# Substitutions in a minibinder against an LssY C-terminal domain-containing protein

The target was an LssY C-terminal domain-containing protein from Burkholderiaceae.

Target sequence: DLTSLRAAIERLPCCATDAGGTAQADPLNAVGIGQFSDIGAALVRRNYRRDAHESDLSQRVFGRTPDFVMRKQAQAGSPATWIRGWLAPLRYQGQLVFVAQVGRPVGGRFVPRNDPHLILQGNVDEARNYLIQDLMYSGGLDKLGFTNGVGAAPYSQPRTTLDGATYYTDGLRAVVFFATRPRSMSDVEFLDWVPYLSEHDIPPPGDPADAHQ

Starting binder sequence: MEKPAAIIRTKNRTYDVYWNPKHIVVLSGRALFIIKKPKGSGEITEEDLEEVLKVLRKYNPEDEEFTVER

Folding the sequences together gives this model.
Amino acid sequence: DLTSLRAAIERLPCCATDAGGTAQADPLNAVGIGQFSDIGAALVRRNYRRDAHESDLSQRVFGRTPDFVMRKQAQAGSPATWIRGWLAPLRYQGQLVFVAQVGRPVGGRFVPRNDPHLILQGNVDEARNYLIQDLMYSGGLDKLGFTNGVGAAPYSQPRTTLDGATYYTDGLRAVVFFATRPRSMSDVEFLDWVPYLSEHDIPPPGDPADAHQ
Amino acid sequence: MEKPAAIIRTKNRTYDVYWNPKHIVVLSGRALFIIKKPKGSGEITEEDLEEVLKVLRKYNPEDEEFTVER
Repeated sequence: DLTSLRAAIERLPCCATDAGGTAQADPLNAVGIGQFSDIGAALVRRNYRRDAHESDLSQRVFGRTPDFVMRKQAQAGSPATWIRGWLAPLRYQGQLVFVAQVGRPVGGRFVPRNDPHLILQGNVDEARNYLIQDLMYSGGLDKLGFTNGVGAAPYSQPRTTLDGATYYTDGLRAVVFFATRPRSMSDVEFLDWVPYLSEHDIPPPGDPADAHQ
Repeated sequence: MEKPAAIIRTKNRTYDVYWNPKHIVVLSGRALFIIKKPKGSGEITEEDLEEVLKVLRKYNPEDEEFTVER
């Protein structure tokens, strides 16, 4: 049931590790639930394409590199979002459960997509929110809930990830259930899990690119 | 894509407003707000829109002149 699922999701690791398993890497700030074809279709509808780079292989969960990597192509007004996903050892009503990193590079749409030194933009909650919006617009979002599991890191005391990059977060994981049929925005079910509202730490003044573009 | 129930414009950005029986969903490129309706289910009300504006002012204090288009 959903209560058991929430608890299992909250027990998933907060974060990836480096290849050696000793250094903490980027946060696992999203979970996707659904049939693989539905997940893929929703993402492709929003211009995500499979696009794994060497740097993505430095992120390990469950002892392995990502099971898939998707990137939204940078376009005028669109963020350059990446999704690194791992199949979790969970099922929900026969559906797959993926735990994922959702991030954006510093510099946003102005960063070449093949830049070998992409630096994680510190506001990982915004990246998570961009993905949710894309999925709502895709018609592929069935349900949405938020869980704990990442661990809060306020802007004043950001958490370190690989290569000295830092991030801050309300500590929540967005849990997205993918629809098998197109859904309107009014049909999306919001689960009564962790409430999501802007009561967390006040975000910093936005990156100039984010604030005006 | 469904037409939003309201559009809120500022100098800096546009927010699309949707709802369902229990929630108001406010979308902008970098921002997402999921707000419980103050009075429960039904069509979006003026009270609902005031709650949205309160949230937007808190989250985006640099936005000052909100125009609501229903």

All structures and binding outcomes here were computed predictions, and none was confirmed by experiment.

## Candidate 1: W19->R + L32->M + E51->R + V55->I

In the starting binder, L32 on strand 4 lay against target N129 and I132. Binder W19 and V55 only grazed target S186 and L197, respectively, and E51 had no lasting contact. The variant was predicted to bind far more tightly than the start and became the working design.

M32 added packing with target Q133 and Y196 and a backbone hydrogen bond to Y196. Binder N20 traded contact with target S186 for a hydrogen bond to the M185 backbone. These bonds may have secured the interface, but no single substitution could be credited.

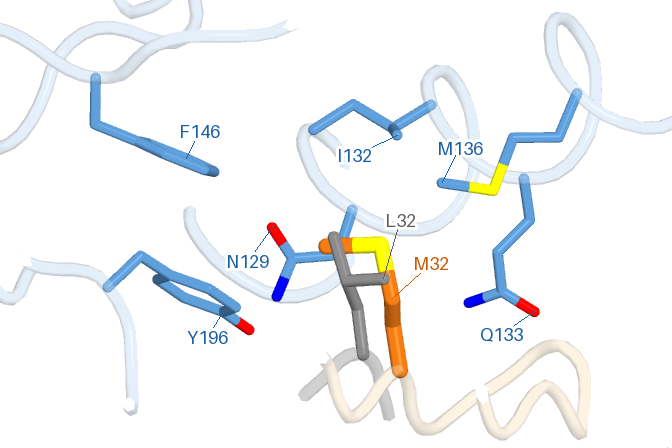
L32->M, with the old side chain gray, the new one orange, and target residues including N129, I132 and Y196 blue. These views use one predicted model apiece and draw its polar contacts as dashes; the description keeps to bonds found in a majority of the models.

## Candidate 2: A6->L + N12->R + S28->D

Binder loop residue S28 made a backbone hydrogen bond to target Q133, while A6 and N12 had no regular partners. Predicted binding improved, and all three substitutions were carried forward.

D28 merely brushed Q133, and L6 and R12 stayed off the target, so the contacts did not explain the gain.

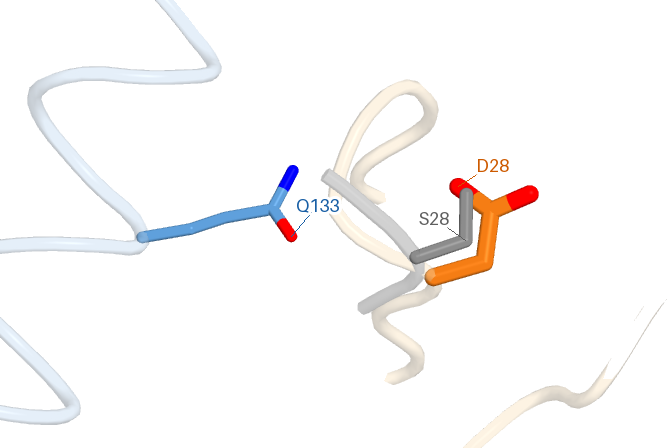
S28->D beside target Q133.

## Candidate 3: L6->A + R30->K + M32->L + T67->I

Binder R30 rested on target E126, and M32 on target N129, I132, Q133 and Y196. Binder L6 and T67 lay outside the interface. All told, the variant bound more weakly in the model and was set aside.

K30 still met E126. L32 exchanged Q133 for target M136, which binder L27 no longer reached. These small shifts left the cause unclear.

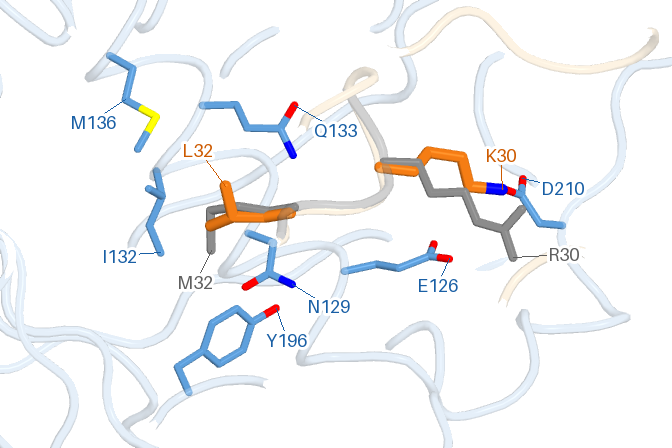
M32->L and R30->K near target E126, N129, I132, M136 and Y196.

## Candidate 4: E2->W + R12->F + Y18->V + I55->K

Binder E2 touched target S184 and M185 and hydrogen-bonded to the M185 backbone. Binder Y18 also met M185, I55 met target E199, and R12 had no partner. This variant was expected to bind much less tightly than the working design, which was retained.

W2 packed against target Y137 and M185 without the hydrogen bond, and binder N20 also lost its bond to M185. V18 still touched M185, and K55 formed a salt bridge with target D201. The lost backbone bonds plausibly outweighed the new contacts.

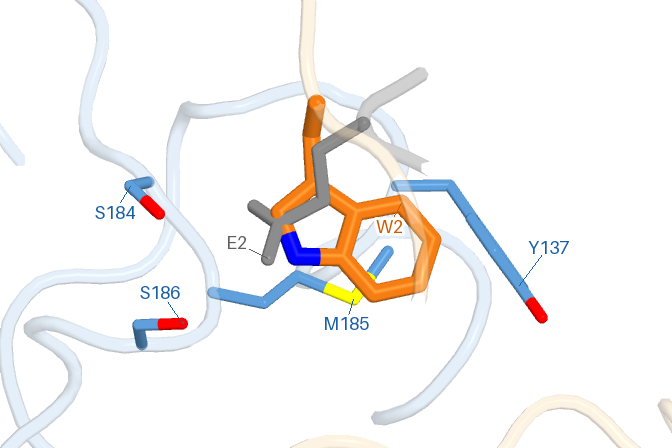
E2->W near target Y137, S184 and M185.

## Candidate 5: Y18->K + N20->D + V25->A

Binder Y18 leaned on target M185, N20 hydrogen-bonded to the target backbone at M185 and V188, and V25 covered target M136, M185 and F190. Computed binding deteriorated sharply, and the substitutions were dropped.

No reliable bound arrangement emerged, so the new contacts were unknown. Aspartate lacks asparagine's side-chain hydrogen-bond donor, and adding charges while trimming valine probably suited this nonpolar patch poorly.

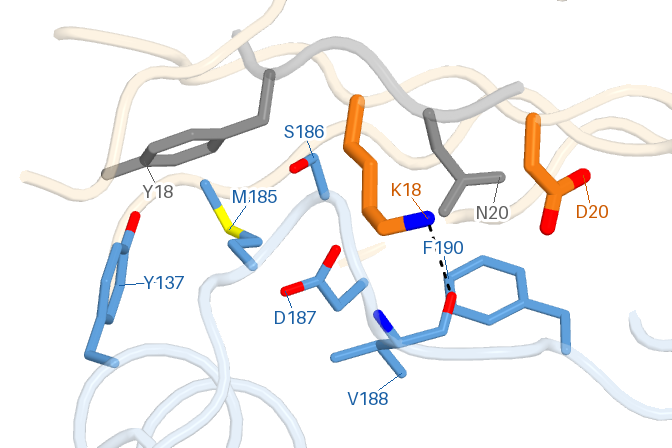
Y18->K and N20->D with target M185, V188 and F190.

## Candidate 6: R13->D + I34->L + R51->W

Binder I34 sat against target F190, and R13 was outside the interface. In the working design, R51 on the binder's helix now formed a salt bridge with target E199. Overall, the variant was predicted to bind more weakly and was not kept.

L34 reached both F190 and target Y196, D13 made no contact, and W51 lost the salt bridge. Altered packing or reduced positive charge might have contributed, but the effects were not separated.

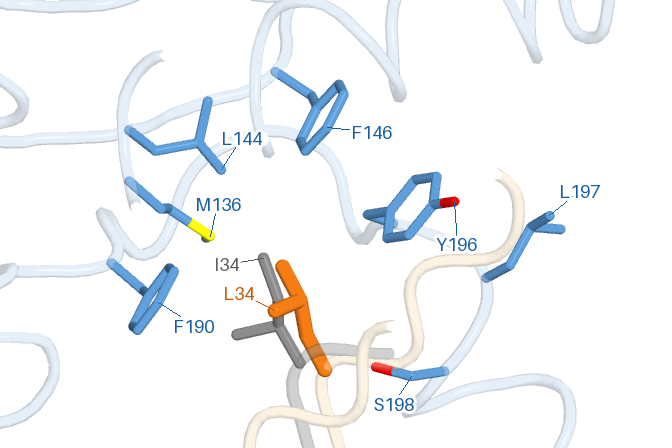
I34->L among target M136, L144, F190 and Y196.

## Candidate 7: I7->E + D16->R + G42->I

Binder D16 on strand 2 skimmed target Y137, while I7 and G42 had no persistent contacts. The variant was expected to bind more tightly than the working design and replaced it.

R16 likewise skimmed Y137, I42 just reached target S186, and E7 stayed clear. Such faint contacts offered no evident explanation.

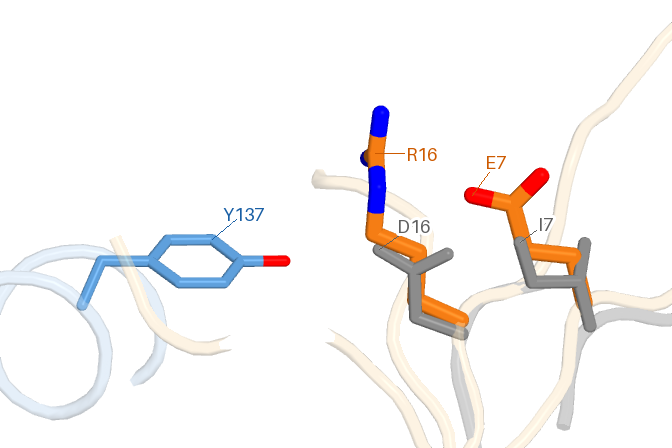
D16->R and I7->E, shown with target Y137.

## Candidate 8: M32->L + R51->N + V52->A

Binder M32 lay between target Y196 and the helix bearing N129, I132 and Q133. Binder R51 paired with target E199, and V52 had no partner. Modelled binding remained comparable, and the working design stood.

L32 kept the helix contacts and the backbone bond to Y196. N51 lost the salt bridge, while binder K58 gained a hydrogen bond to the E199 backbone and L27 left target M136 and Y137. Leucine thus seemed acceptable, and the salt bridge replaceable.

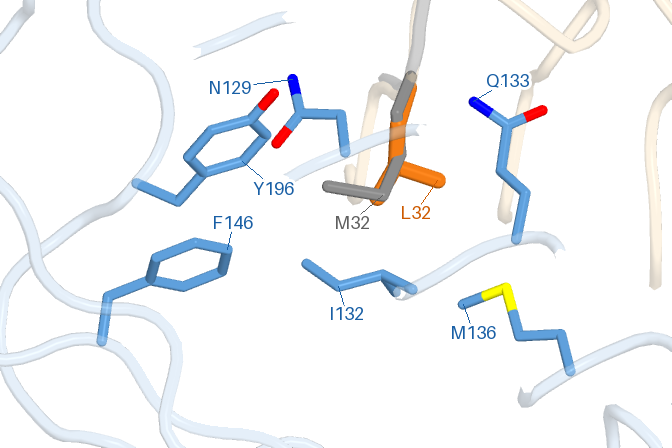
M32->L beside target N129, I132, Q133, M136 and Y196.

## Candidate 9: E2->D + R13->S + V25->A + F33->N

Binder V25 on strand 3 contacted target M136, M185 and F190, and F33 contacted target L197. Binder E2 bonded to the M185 backbone, and R13 was unengaged. On balance, the variant bound far more weakly in the prediction and was discarded.

D2 preserved its contacts, but A25 scarcely reached M185 and F190. N33 swapped packing for a hydrogen bond to the target S198 backbone, and binder M32 lost its bond to target Y196. Loss of nonpolar bulk was the likeliest cause.

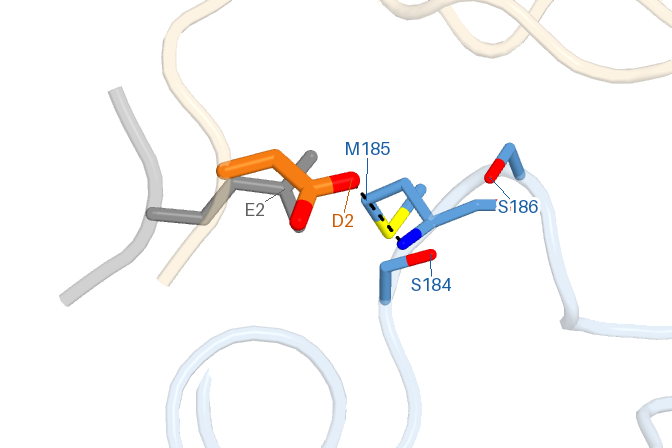
E2->D near target S184, M185 and S186.

## Candidate 10: N20->T + G29->Y + I34->F

Binder N20 bonded to the target backbone at M185 and V188, G29 made a backbone hydrogen bond to target Q133, and I34 touched target F190. The variant was predicted to bind much less tightly than the working design and was rejected.

Y29 added packing with target Y130 and Y137, and F34 with target M136, L144 and Y196. However, T20 made neither hydrogen bond, binder V25 lost target M136 and M185, and binder M32 lost its Y196 bond. Threonine may have been too short, and the rings may have displaced neighbouring contacts.

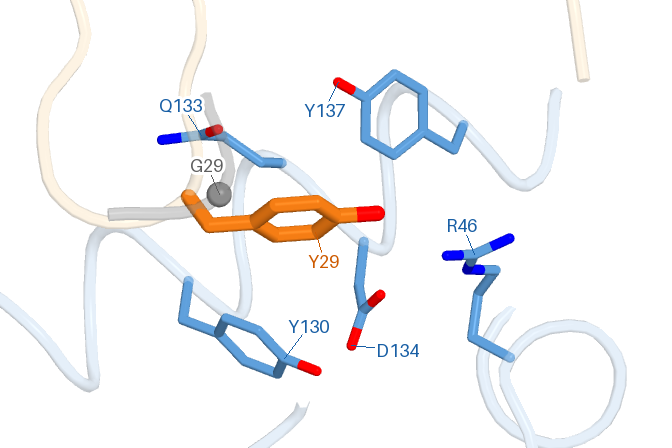
G29->Y near target Y130, Q133 and Y137.

## Candidate 11: G29->T + M32->V + F33->M

Binder G29 and M32 made backbone hydrogen bonds to target Q133 and Y196, respectively, and F33 rested on target L197. Predicted binding deteriorated, leaving the working design unchanged.

M33 retained L197, but T29 and V32 lost those bonds, although binder D28 gained one to Q133. Short, branched valine probably could not span the gap from the target helix to Y196.

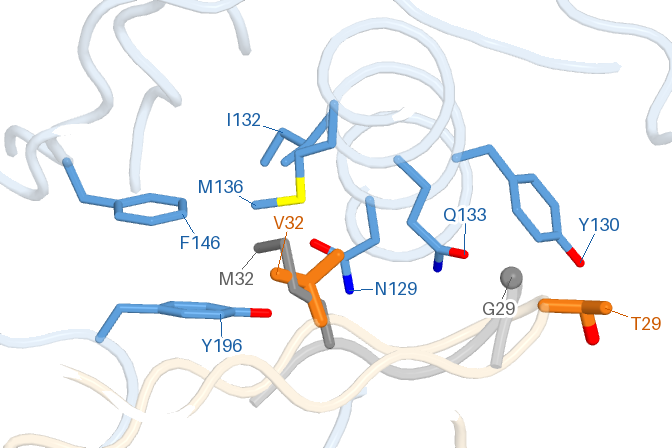
M32->V and G29->T near target Y130, I132, Q133 and Y196.

## Candidate 12: E2->M + N20->R + M32->L + Y59->H

Binder E2 and N20 both bonded to the target M185 backbone, M32 bridged the target helix and Y196, and Y59 lay on target I202 and P203. All told, computed binding was far weaker, and nothing was carried forward.

R20 and L32 kept their hydrogen bonds, but M2 lost its own, H59 left the target, and binder V25 parted from target M136. Since leucine had been tolerated at position 32, the other substitutions were likelier causes.

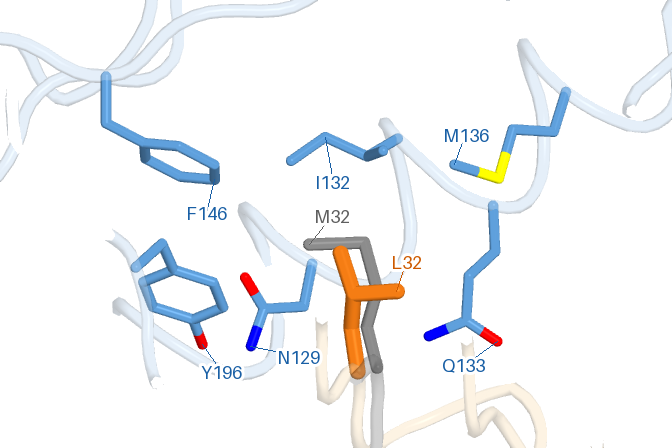
M32->L with target N129, I132, Q133 and Y196.

## Candidate 13: H23->I + A31->N + R51->T

Binder H23 touched target F190, A31 made a backbone hydrogen bond to target Q133, and R51 paired with target E199. The variant was expected to bind far less tightly than the working design and was set aside.

I23 kept F190, and T51 lost the salt bridge. N31 bonded to target N129 instead of Q133, and binder M32 also lost Q133. Because candidate 8 had tolerated losing the salt bridge, disruption around Q133 seemed the better explanation.

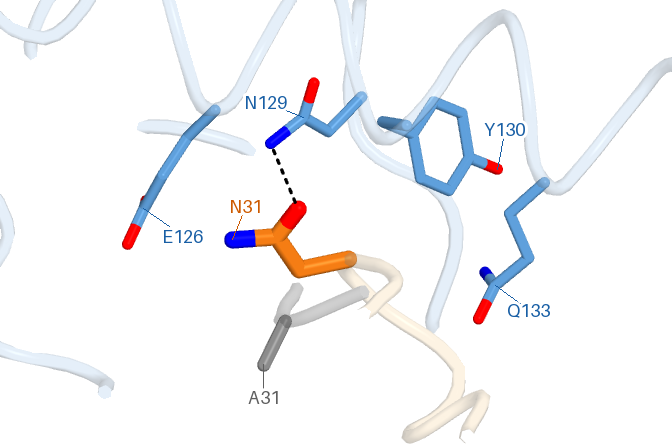
A31->N beside target N129, Y130 and Q133.

## Candidate 14: R13->V + Y18->F + M32->R

Binder Y18 contacted target Y137 and M185, M32 nestled among target N129, I132, Q133 and Y196, and R13 had no partner. Modelled binding deteriorated greatly, and the working design stayed.

R32 only grazed target E126 and Y196, F18 lost Y137, and binder V25 lost M185. Charged arginine was probably a poor match for the site methionine had filled.

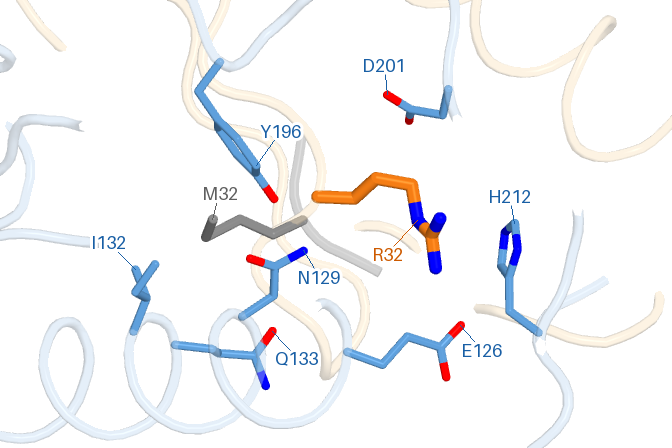
M32->R near target E126, I132 and Y196.

## Candidate 15: R16->E + M32->L + E64->K

Binder R16 brushed target Y137, M32 joined the target helix to Y196, and E64 was off the interface. Overall, the variant bound about the same in the model and was not adopted.

E16 hydrogen-bonded to Y137, which binder Y18 no longer touched. L32 packed against target N129, I132 and M136 and kept the Y196 backbone bond, again suggesting that leucine could stand in for methionine.

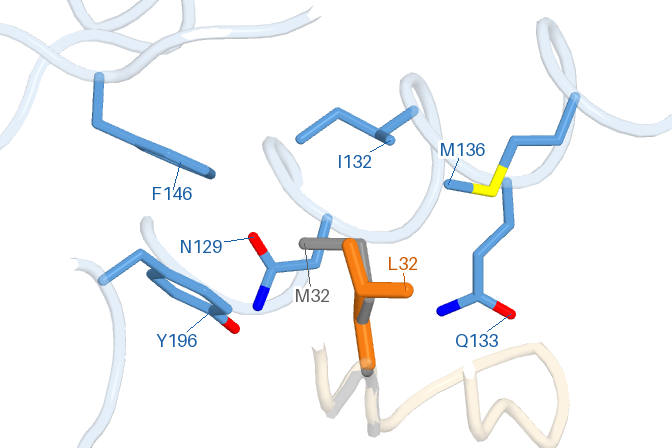
M32->L among target N129, I132, M136 and Y196.

## Candidate 16: R16->F + L27->A + K58->W

Binder L27 lay across target Q133, M136 and Y137, K58 rested on target I202, and R16 skimmed Y137. The variant was predicted to bind less tightly than the working design and was dropped.

A27 retained only Q133, F16 had no stable contact, W58 hardly reached target I202 and P205, and binder Y59 lost target P203. Thinner packing in both regions together may have caused the decline.

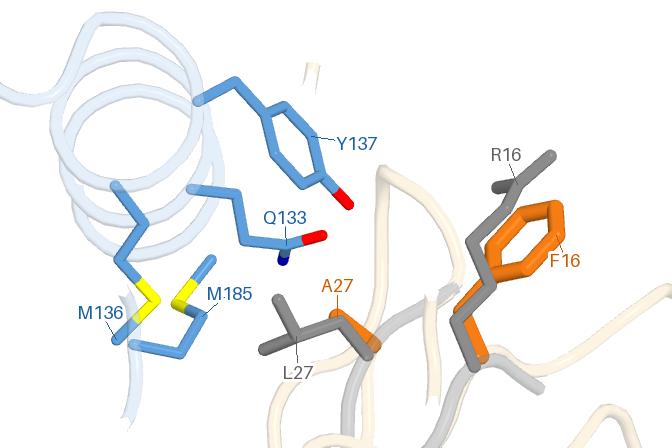
L27->A and R16->F near target Q133, M136 and Y137.

## The final design and what the predictions favored

Candidate 7 was the best overall, with a confidently modelled interface and far stronger predicted binding than the start. It carried A6->L + I7->E + N12->R + D16->R + W19->R + S28->D + L32->M + G42->I + E51->R + V55->I.

Final binder sequence: MEKPALEIRTKRRTYRVYRNPKHIVVLDGRAMFIIKKPKGSIEITEEDLERVLKILRKYNPEDEEFTVER

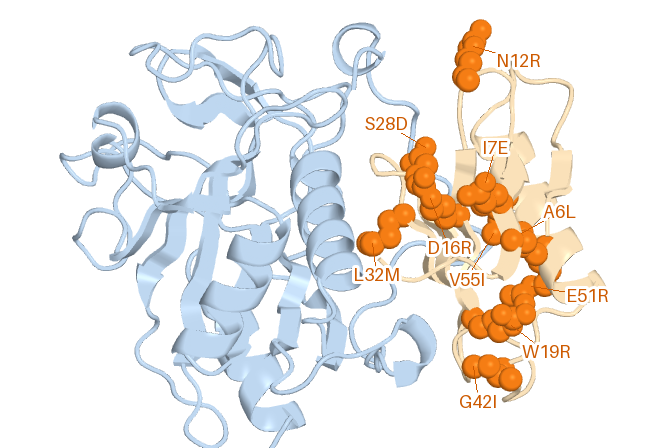
The final complex, with the target pale blue, the binder pale orange, and side chains that differ from the start as orange spheres.

Because substitutions always came in groups, each positional preference was an inference. The predictions favored nonpolar binder strands, with Y18, V25, L27, F33 and I34 covering target M136, Y137, M185, F190 and L197. Binder position 32 suited methionine or leucine, packed against target N129 and I132 with a backbone bond to Y196.

Around this core, they favored binder E2 and N20 hydrogen-bonding to the target backbone near M185, and small G29 and A31 presenting their backbones to target Q133. On the binder's helix, aromatic Y59 against target I202 and P203 appeared useful, whereas the R51 salt bridge seemed optional.

The predictions disfavored variants with arginine or valine at binder position 32, alanine at 25 or 27, larger residues at 29 or 31, or a replacement for N20, even when new contacts formed elsewhere.